# Antibody replacements against a DUF934 domain-containing protein

Target, a DUF934 domain-containing protein: MEPPMKRIIKNGTVVDDGWQILTASDFKPGLLAGKARRIILPLQSYLKHADAISNSVASVGALLEPDDDPASLLPHLGRLPLIAVNFPSFVDGRGYSIGRLLRSRYAFTGELRAVGDILRDQLYFLGRCGFNAFALREDQDPDAALGAFADYAWQPDTSGPFKAESSRRDG

Starting antibody Fv, numbered sequentially along each chain: VH: EVQLVESGGGLVQPGGSLRLSCSASGFTFSDYFMHWVRQVPGKGLVWISFTYPDGSSAAYADSVRGRFIISRDNAKNTLYLEMNNLRGEDTAVYYCARLIPPISDWGQGTLVTVSS VL: DIQLTQSPDSLAVSLGERATINCKSSQSLVYSYSGKNGLNWYQQRPGQPPRLLIHWASTRNSGVPDRFSGSGFGTDFTLTITSLQAEDVAIYYCQQQYSKRLTFGQGTKLEIK

In silico complex, binder last:
């Protein structure tokens, strides 16, 4: 049974989320067969099943925990449509560094998503680290969070945290 | 072999200012939120403030908001607390801390005494 | 701010016996996305900085003896020390990191009876 679709912020708008995060135990290789699916697997599950993923019609992303090595994804970056980074707590700064590494040094161009303990207060700073998609903690309303940013941080003349491409403003 | 070493504590008059420093080593400082926590001698722990890994933003306890400014210099692996308009109730041992379970690193603390 | 109220404020327990310390939060500390509770337990021995014992309500931190355990959910949490030893004399604090403005309980002083 599929869980209800969540609403997330992606590229500066609130959208219905078609991605499902699975645990290693919930994943069965048969989920890849004969049906377009959008699933996110823990790093080690992604790596274990990489061949099956490449031969499937499913879109499969990878989930990084703060202590995972993002370099493990280097051979796969060209095909990954999405990398999610988990923030077990909003004060865990390791996810910001992972995002910067993926977007700047590794030049990842797909969706970079922050998940877990994501509060509206963090959205601007996550965007500066290269995140363009945000699954807020469930007690946060994505419409309210986006509206509050429009009031303070979301200027049309800058590379806002929600744009897919960065542009630099002199300033 | 993580080390957090606070300095800059001392005696100051009410209304005065003081700047605390915390030198960090043994970990990648710029990856982590850093915190100040204080403890009045003989009393409990009270969280004061944290700053983001890049130093771009902070949060404060209500009791210090507007008077204390947390900052960091990632090139020097140093955390700061600028304390202004000090009051008697600010007398405490001030700890520098890295608080993200399972990680919990604390300095030995530096004593600030606000007295005329 | 989230208030954490510990009980008792102090207790005396004989060596080898069980000590139980309770912490009540003014609001739920459950992270809905993980089901985990954002509550930690710290030990502070005289003259030392705090030491993390238990994180996420029930996970014992590395290097902490098996006699320490945490339990609870939502707003009600318990630290249990079985087979109390002399080195367990300390003040124990619960601490939440669910809110961005972190808070500690008032502390519970544990002594040998």
């Amino acid at each position: 049974m599929e869980p209800p679709m969540k609403r997330i912020i992606k590229n500066g708008t609130v959208v219905d989320d078609g991605w499902q995060i699975l645990t290693a135990s919930d994943f069965k290789p048969g989920l890849l067969a004969g049906k377009a699916r959008r699933i996110i697997l823990p790093l080690q599950s992604y790596l274990k099943h990489a061949d099956a993923i490449s031969n499937s019609v499913a879109s499969v992303g990878a989930l990084l925990e703060p202590d995972d090595d993002p370099a493990s994804l280097l051979p796969h970056l060209g095909r990954l449509p999405l990398i999610a980074v988990n923030f077990p707590s909003f004060v865990d700064g390791r996810g910001y560094s992972i995002g910067r590494l993926l977007r700047s040094r590794y030049a990842f161009t797909g969706e970079l998503r922050a998940v877990g303990d994501i509060l509206r207060d963090q959205l601007y700073f996550l965007g500066r680290c290269g995140f363009n998609a945000f699954a807020l903690r469930e007690d946060q309303d994505p419409d309210a969070a986006l509206g509050a940013f429009a009031d303070y941080a979301w200027q049309p003349d800058t590379s806002g945290p929600f744009k897919a491409e960065s542009s630099r403003r002199d300033g | 072999e993580v080390q957090l070493v606070e300095s800059g504590g001392g005696l100051v008059q009410p209304g005065g200012s003081l700047r605390l420093s915390c030198s960090a080593s043994g970990f990648t400082f710029s990856d982590y939120f850093m915190h100040w926590v204080r403890q009045v001698p003989g009393k409990g722990l009270v969280w004061i403030s944290f700053t983001y890994p890049d130093g771009s933003s902070a949060a404060y306890a209500d009791s210090v908001r507007g008077r204390f400014i947390i900052s960091r210099d990632n090139a020097k692996n140093t955390l700061y607390l600028e304390m202004n308009n000090l009051r008697g109730e600010d007398t405490a041992v001030y700890y520098c801390a890295r608080l993200i379970p399972p990680i919990s690193d604390w300095g030995q603390g530096t004593l600030v005494t606000v007295s005329s | 701010d989230i208030q954490l109220t510990q009980s008792p404020d102090s207790l005396a327990v004989s060596l080898g016996e069980r000590a139980t310390i309770n912490c009540k939060s003014s609001q739920s500390l459950v992270y809905s996305y993980s089901g985990k509770n954002g509550l930690n337990w710290y030990q502070q021995r005289p003259g030392q900085p705090p030491r993390l014992l238990i994180h996420w309500a029930s996970t014992r931190n590395s290097g902490v003896p098996d006699r320490f355990s945490g339990s609870g959910f939502g707003t009600d949490f318990t630290l249990t020390i079985t087979s109390l030893q002399a080195e367990d004399v300390a003040i124990y604090y619960c601490q939440q990191q669910y809110s961005k403005r972190l808070t500690f309980g008032q502390g519970t002083k544990l002594e040998i009876k």

All structures and outcomes here are computed predictions, not measurements.

## Heavy-chain p.Phe33Ile/p.Ser57Leu / light-chain p.Ser32Tyr

Heavy-chain Phe33 in CDR-H1 lies against target Phe90 through Gly93 and Tyr96, heavy-chain Ser57 has no stable partner, and light-chain Ser32 hydrogen-bonds to target Glu138. What happens when all three change?

The mutant ranks far lower than the start. It cannot be placed reliably on the target, and no single replacement can be blamed.

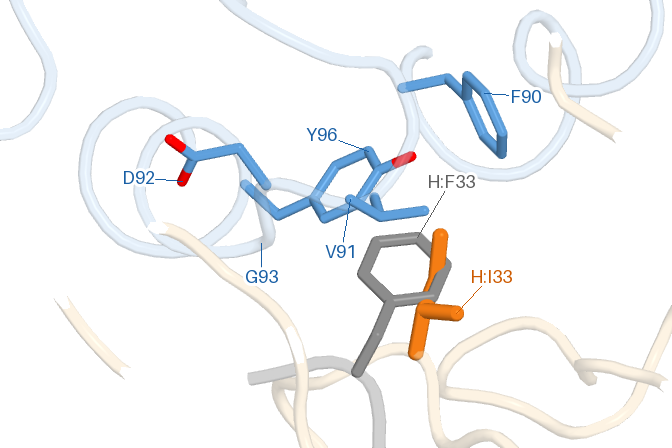
Heavy-chain p.Phe33Ile, old side chain gray and new orange, with target Phe90, Val91 and Tyr96 in blue. Here and below, any dashes link polar atoms that lie close in one sampled model; the text goes by what most predictions agree on, which may be fewer bonds.

## Heavy-chain p.Phe33Asn

Can asparagine alone take over those phenylalanine contacts?

This design also ranks far lower, with no dependable binding geometry. A small polar amide probably covers this largely hydrophobic patch poorly.

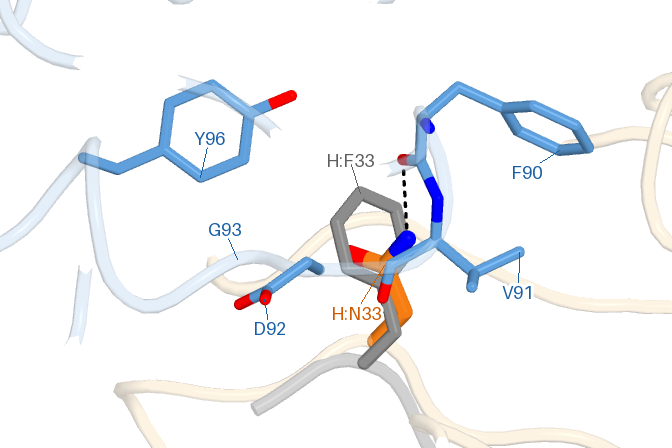
Heavy-chain p.Phe33Asn beside target Val91, Gly93 and Tyr96.

## Light-chain p.Gln97Leu

Gln97 in CDR-L3 only grazes target Ser89 and Phe90. How does leucine compare?

It ranks higher and becomes the running best. Leucine rests against target Ser89 and Val91, suggesting that a nonpolar side chain better suits the valine's surroundings.

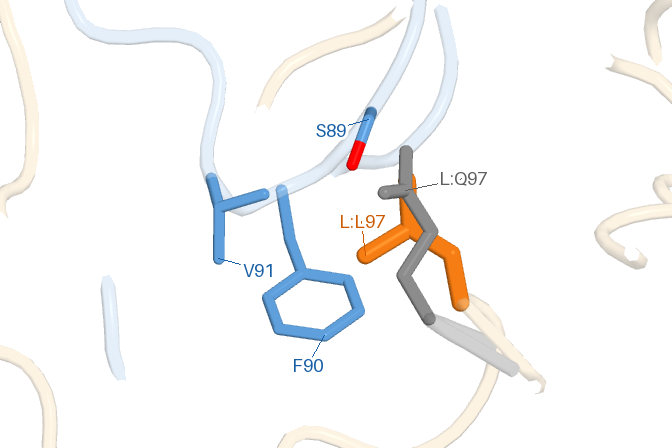
Light-chain p.Gln97Leu with target Ser89, Phe90 and Val91.

## Light-chain p.Tyr33Pro/p.Leu97Gly/p.Lys100Leu

Light-chain Tyr33 hydrogen-bonds to the target backbone at Phe87 and Pro88, Leu97 touches target Ser89 and Val91, and Lys100 forms a salt bridge with target Asp121. Can proline, glycine and leucine stand in?

The mutant ranks far lower, its placement uncertain. Losing a hydroxyl, a packing surface and a charge together may be too much.

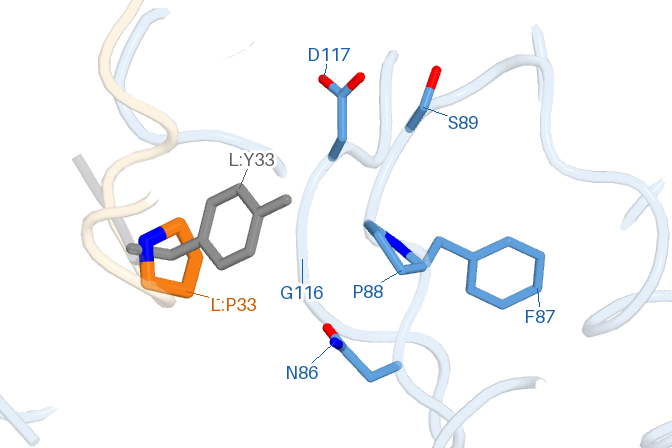
Light-chain p.Tyr33Pro near target Phe87, Pro88 and Gly116.

## Heavy-chain p.Leu99Gln / light-chain p.Lys100Tyr

Heavy-chain Leu99 in CDR-H3 brushes target Val91, while light-chain Lys100 meets target Phe90 and Asp121. What do glutamine and tyrosine do here?

They rank far lower, and no convincing complex emerges. Both mutants lacking this lysine fare badly, hinting that its salt bridge matters, though neither isolates it.

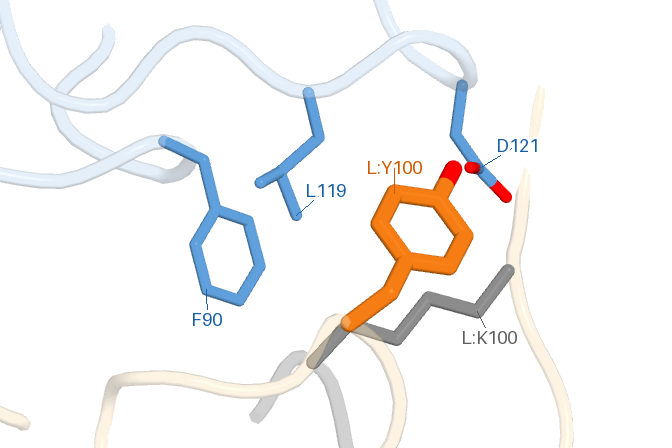
Light-chain p.Lys100Tyr with target Phe90, Leu119 and Asp121.

## Heavy-chain p.Phe33Trp/p.Ser57Pro

Heavy-chain Phe33 covers the patch around target Val91, and Ser57 in CDR-H2 lacks a lasting contact. How do a larger ring and a proline fare?

The pair ranks far lower, without a reliable placement. Tryptophan may crowd the patch, or proline may distort its loop.

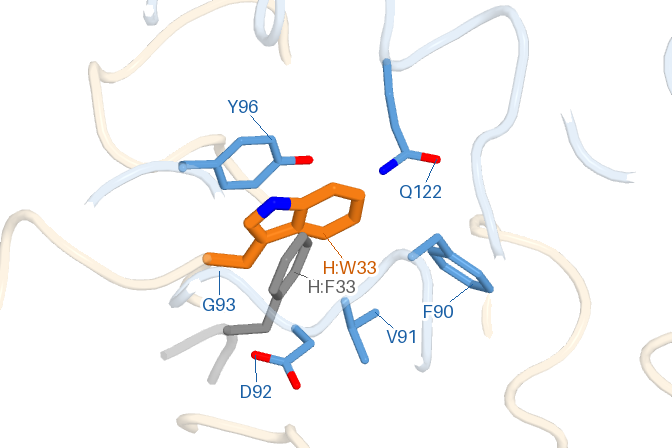
Heavy-chain p.Phe33Trp beside target Val91, Tyr96 and Gln122.

## Heavy-chain p.Pro53Trp / light-chain p.Tyr33Phe

Pro53 in CDR-H2 touches target Gly93 and Tyr96. Tyr33 in CDR-L1 meets target Gly116 and Asp117, besides its hydrogen bonds. What if the first grows and the second loses its hydroxyl?

The mutant ranks higher, and both replacements carry forward. Tryptophan contacts target Tyr96 and Cys129, and the new phenylalanine meets target Ile21, Val115 and Gly116, although heavy-chain Phe33 loses target Phe90. Added hydrophobic contact at either site could explain the gain.

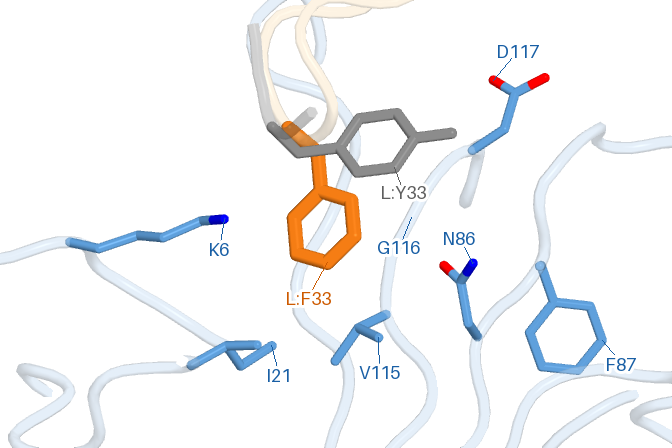
Light-chain p.Tyr33Phe with target Ile21, Val115 and Gly116.

## Heavy-chain p.Ser57Arg / light-chain p.Tyr98Asn

Heavy-chain Ser57 now touches target Phe125. Tyr98 in CDR-L3 lies against target Arg137 and makes a backbone hydrogen bond to it. Do arginine and asparagine suit these places?

This combination ranks far lower and yields no trustworthy arrangement. Arginine's bulk or the missing tyrosine ring could be responsible.

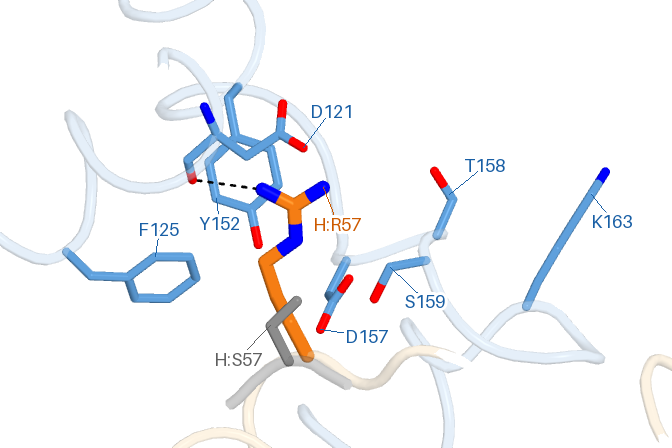
Heavy-chain p.Ser57Arg near target Asp121 and Phe125.

## Heavy-chain p.Tyr32Phe/p.Pro102Ser / light-chain p.Tyr31Leu

Heavy-chain Tyr32 leans on target Arg94, Pro102 in CDR-H3 has no regular partner, and light-chain Tyr31 hydrogen-bonds to target Asp117. What follows from replacing all three?

Ranking higher, the mutant becomes the running best. Phenylalanine keeps the contact with target Arg94, serine grazes that residue, and leucine touches target Asp117 without a hydrogen bond. Heavy-chain Pro101 gains target Ser89, but other contacts disappear, including light-chain Ser32's hydrogen bond to target Glu138. The contacts do not clearly explain the gain.

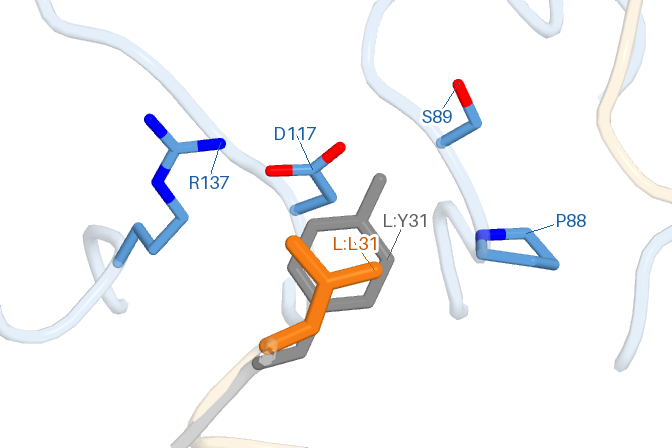
Light-chain p.Tyr31Leu with target Asp117 and Arg137.

## Heavy-chain p.Phe33Leu / light-chain p.Tyr98Arg

Heavy-chain Phe33 spans target Val91, Gly93 and Tyr96, while light-chain Tyr98 hydrogen-bonds to target Arg137 and Asp139. Can leucine and arginine replace the rings?

The result ranks far lower. Leucine retains only target Val91. Arginine keeps the backbone hydrogen bond and forms a salt bridge with target Asp139, but sits near positively charged target Arg137. Reduced packing and repulsion may both contribute.

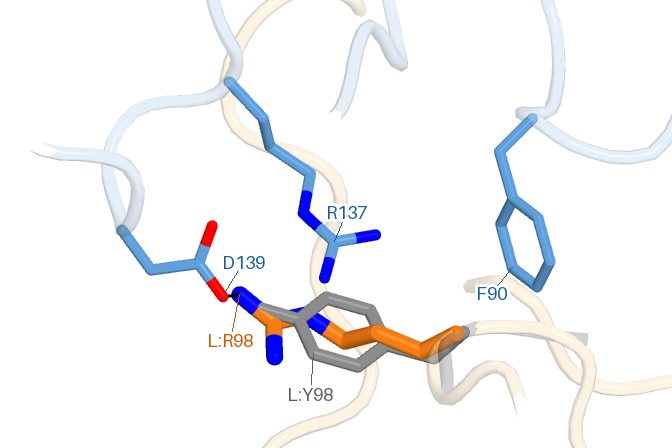
Light-chain p.Tyr98Arg beside target Arg137 and Asp139.

## Heavy-chain p.Ser57Gly

Heavy-chain Ser57 rests on target Phe125. What does removing its side chain do?

The rank is essentially unchanged, so the running best keeps serine. Glycine only skims target Phe125, and light-chain Lys100 gains packing against target Asp121. The serine side chain seems dispensable.

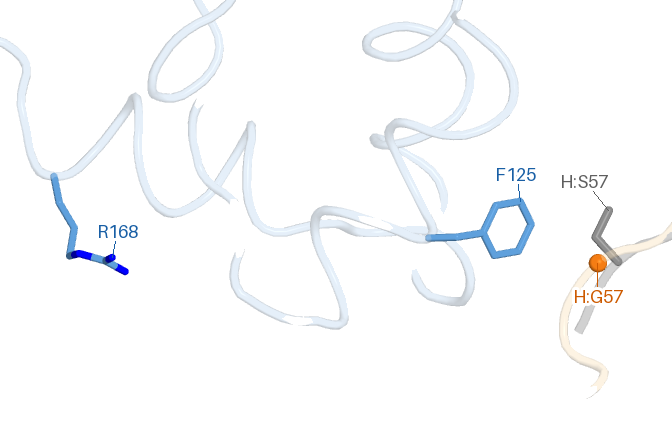
Heavy-chain p.Ser57Gly with target Phe125 and Arg168.

## Heavy-chain p.Ser56Asp/p.Leu99Ile

Ser56 in CDR-H2 contacts target Phe125, and heavy-chain Leu99 brushes target Val91. How do aspartate and isoleucine compare?

They rank lower. Aspartate trades the ring contact for a salt bridge with target Arg128, while isoleucine's contact stays faint. The bridge may not repay the cost of stripping water from a charge, or isoleucine may fit its loop less well.

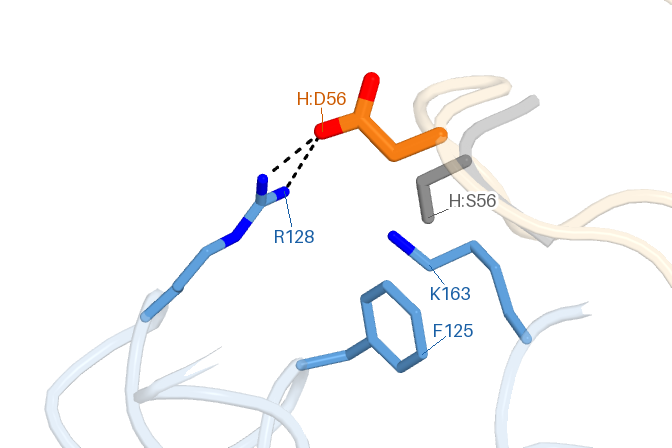
Heavy-chain p.Ser56Asp near target Phe125 and Arg128.

## Heavy-chain p.Asp54Met / light-chain p.Leu31Met

Asp54 in CDR-H2 has no consistent target contact here, and light-chain Leu31 touches target Asp117. What about methionine at both?

The mutant ranks far lower. Both positions contact the target much as before, and heavy-chain Asp31 even adds a backbone hydrogen bond with target Gly93, so the contacts leave the drop unexplained.

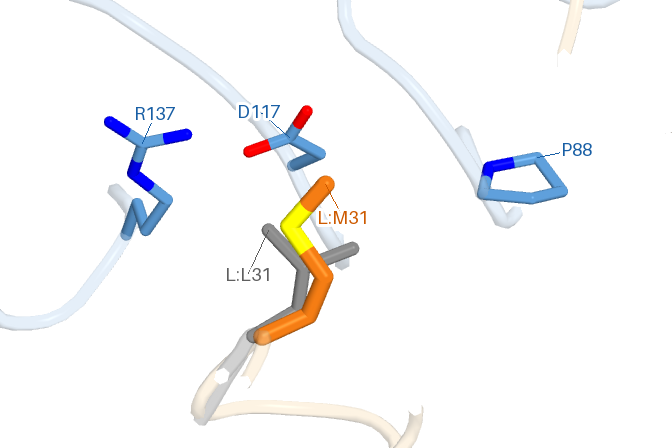
Light-chain p.Leu31Met with target Pro88, Asp117 and Arg137.

## Heavy-chain p.Trp53Pro/p.Ser57Gly

Heavy-chain Trp53 lies against target Tyr96 and Cys129, and Ser57 against target Phe125. What happens when proline returns alongside glycine?

The pair ranks higher and is kept. Proline contacts target Gly93 and Tyr96, while glycine grazes target Phe125. Heavy-chain Tyr52 gains target Tyr96 and Gln122, and heavy-chain Phe33 regains target Asp92. Since glycine alone changes little, proline probably helps the loop settle, perhaps with glycine's assistance.

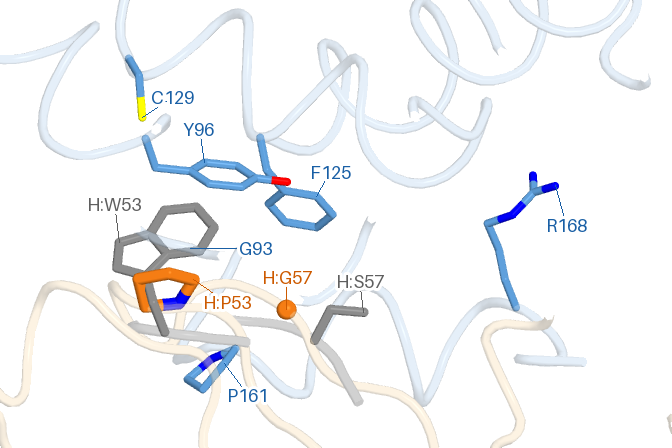
Heavy-chain p.Trp53Pro/p.Ser57Gly with target Gly93, Tyr96, Phe125 and Cys129.

## Heavy-chain p.Phe32Leu/p.Asp54Glu

Heavy-chain Phe32 leans on target Arg94, and Asp54 now forms a salt bridge with target Arg100. Can leucine and glutamate fill these roles?

This mutant ranks lower. Glutamate preserves the bridge and adds packing, but leucine scarcely reaches target Arg94. Losing the flat ring beside that arginine is a plausible cause, though it is not tested alone.

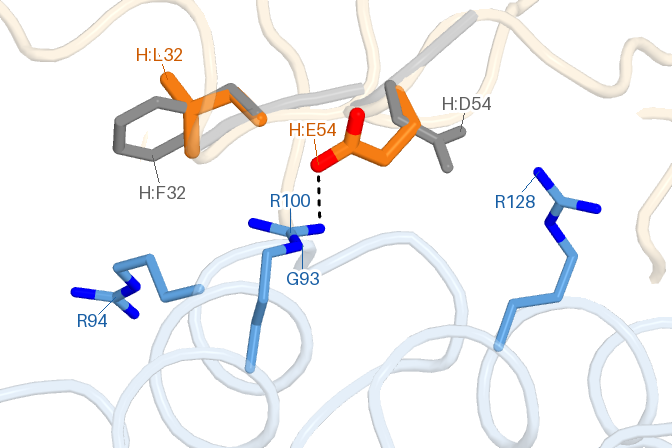
Heavy-chain p.Phe32Leu/p.Asp54Glu beside target Arg94 and Arg100.

## The resulting design

The overall best carries heavy-chain p.Tyr32Phe/p.Ser57Gly/p.Pro102Ser and light-chain p.Tyr31Leu/p.Tyr33Phe/p.Gln97Leu. It ranks far higher than the start, with a confidently predicted interface.

Its sequence: VH: EVQLVESGGGLVQPGGSLRLSCSASGFTFSDFFMHWVRQVPGKGLVWISFTYPDGSGAAYADSVRGRFIISRDNAKNTLYLEMNNLRGEDTAVYYCARLIPSISDWGQGTLVTVSS VL: DIQLTQSPDSLAVSLGERATINCKSSQSLVLSFSGKNGLNWYQQRPGQPPRLLIHWASTRNSGVPDRFSGSGFGTDFTLTITSLQAEDVAIYYCQQLYSKRLTFGQGTKLEIK

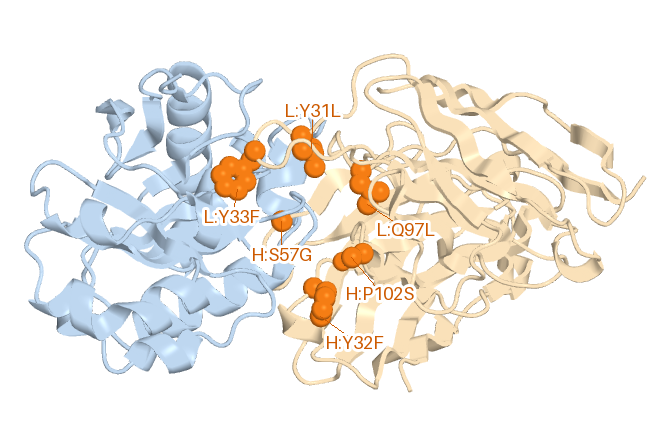
The final complex, with the target pale blue, the binder pale orange and side chains differing from the start as orange spheres.

## What this target wants from a binder

The predictions favor hydrophobic cover from target Phe90 to Tyr96, supplied by heavy-chain Phe33, Phe50, Tyr52, Pro53 and Ile100, with an aromatic ring at heavy-chain position 32 beside target Arg94. In the light chain, they prefer leucine to glutamine at position 97. Nonpolar Leu31 and Phe33 also fit there, though neither is tested alone.

The favored polar pairings are light-chain Lys100 with target Asp121 and Asp170, light-chain Tyr98 with target Arg137 and Asp139, light-chain Ser32 with target Glu138, and an acidic heavy-chain residue 54 with target Arg100.

The predictions argue most clearly against replacing heavy-chain Phe33. More tentatively, because the evidence comes from combined replacements, they discourage removing light-chain Lys100 or Tyr98, placing a negative charge at heavy-chain position 56, and putting anything larger than serine at heavy-chain position 57.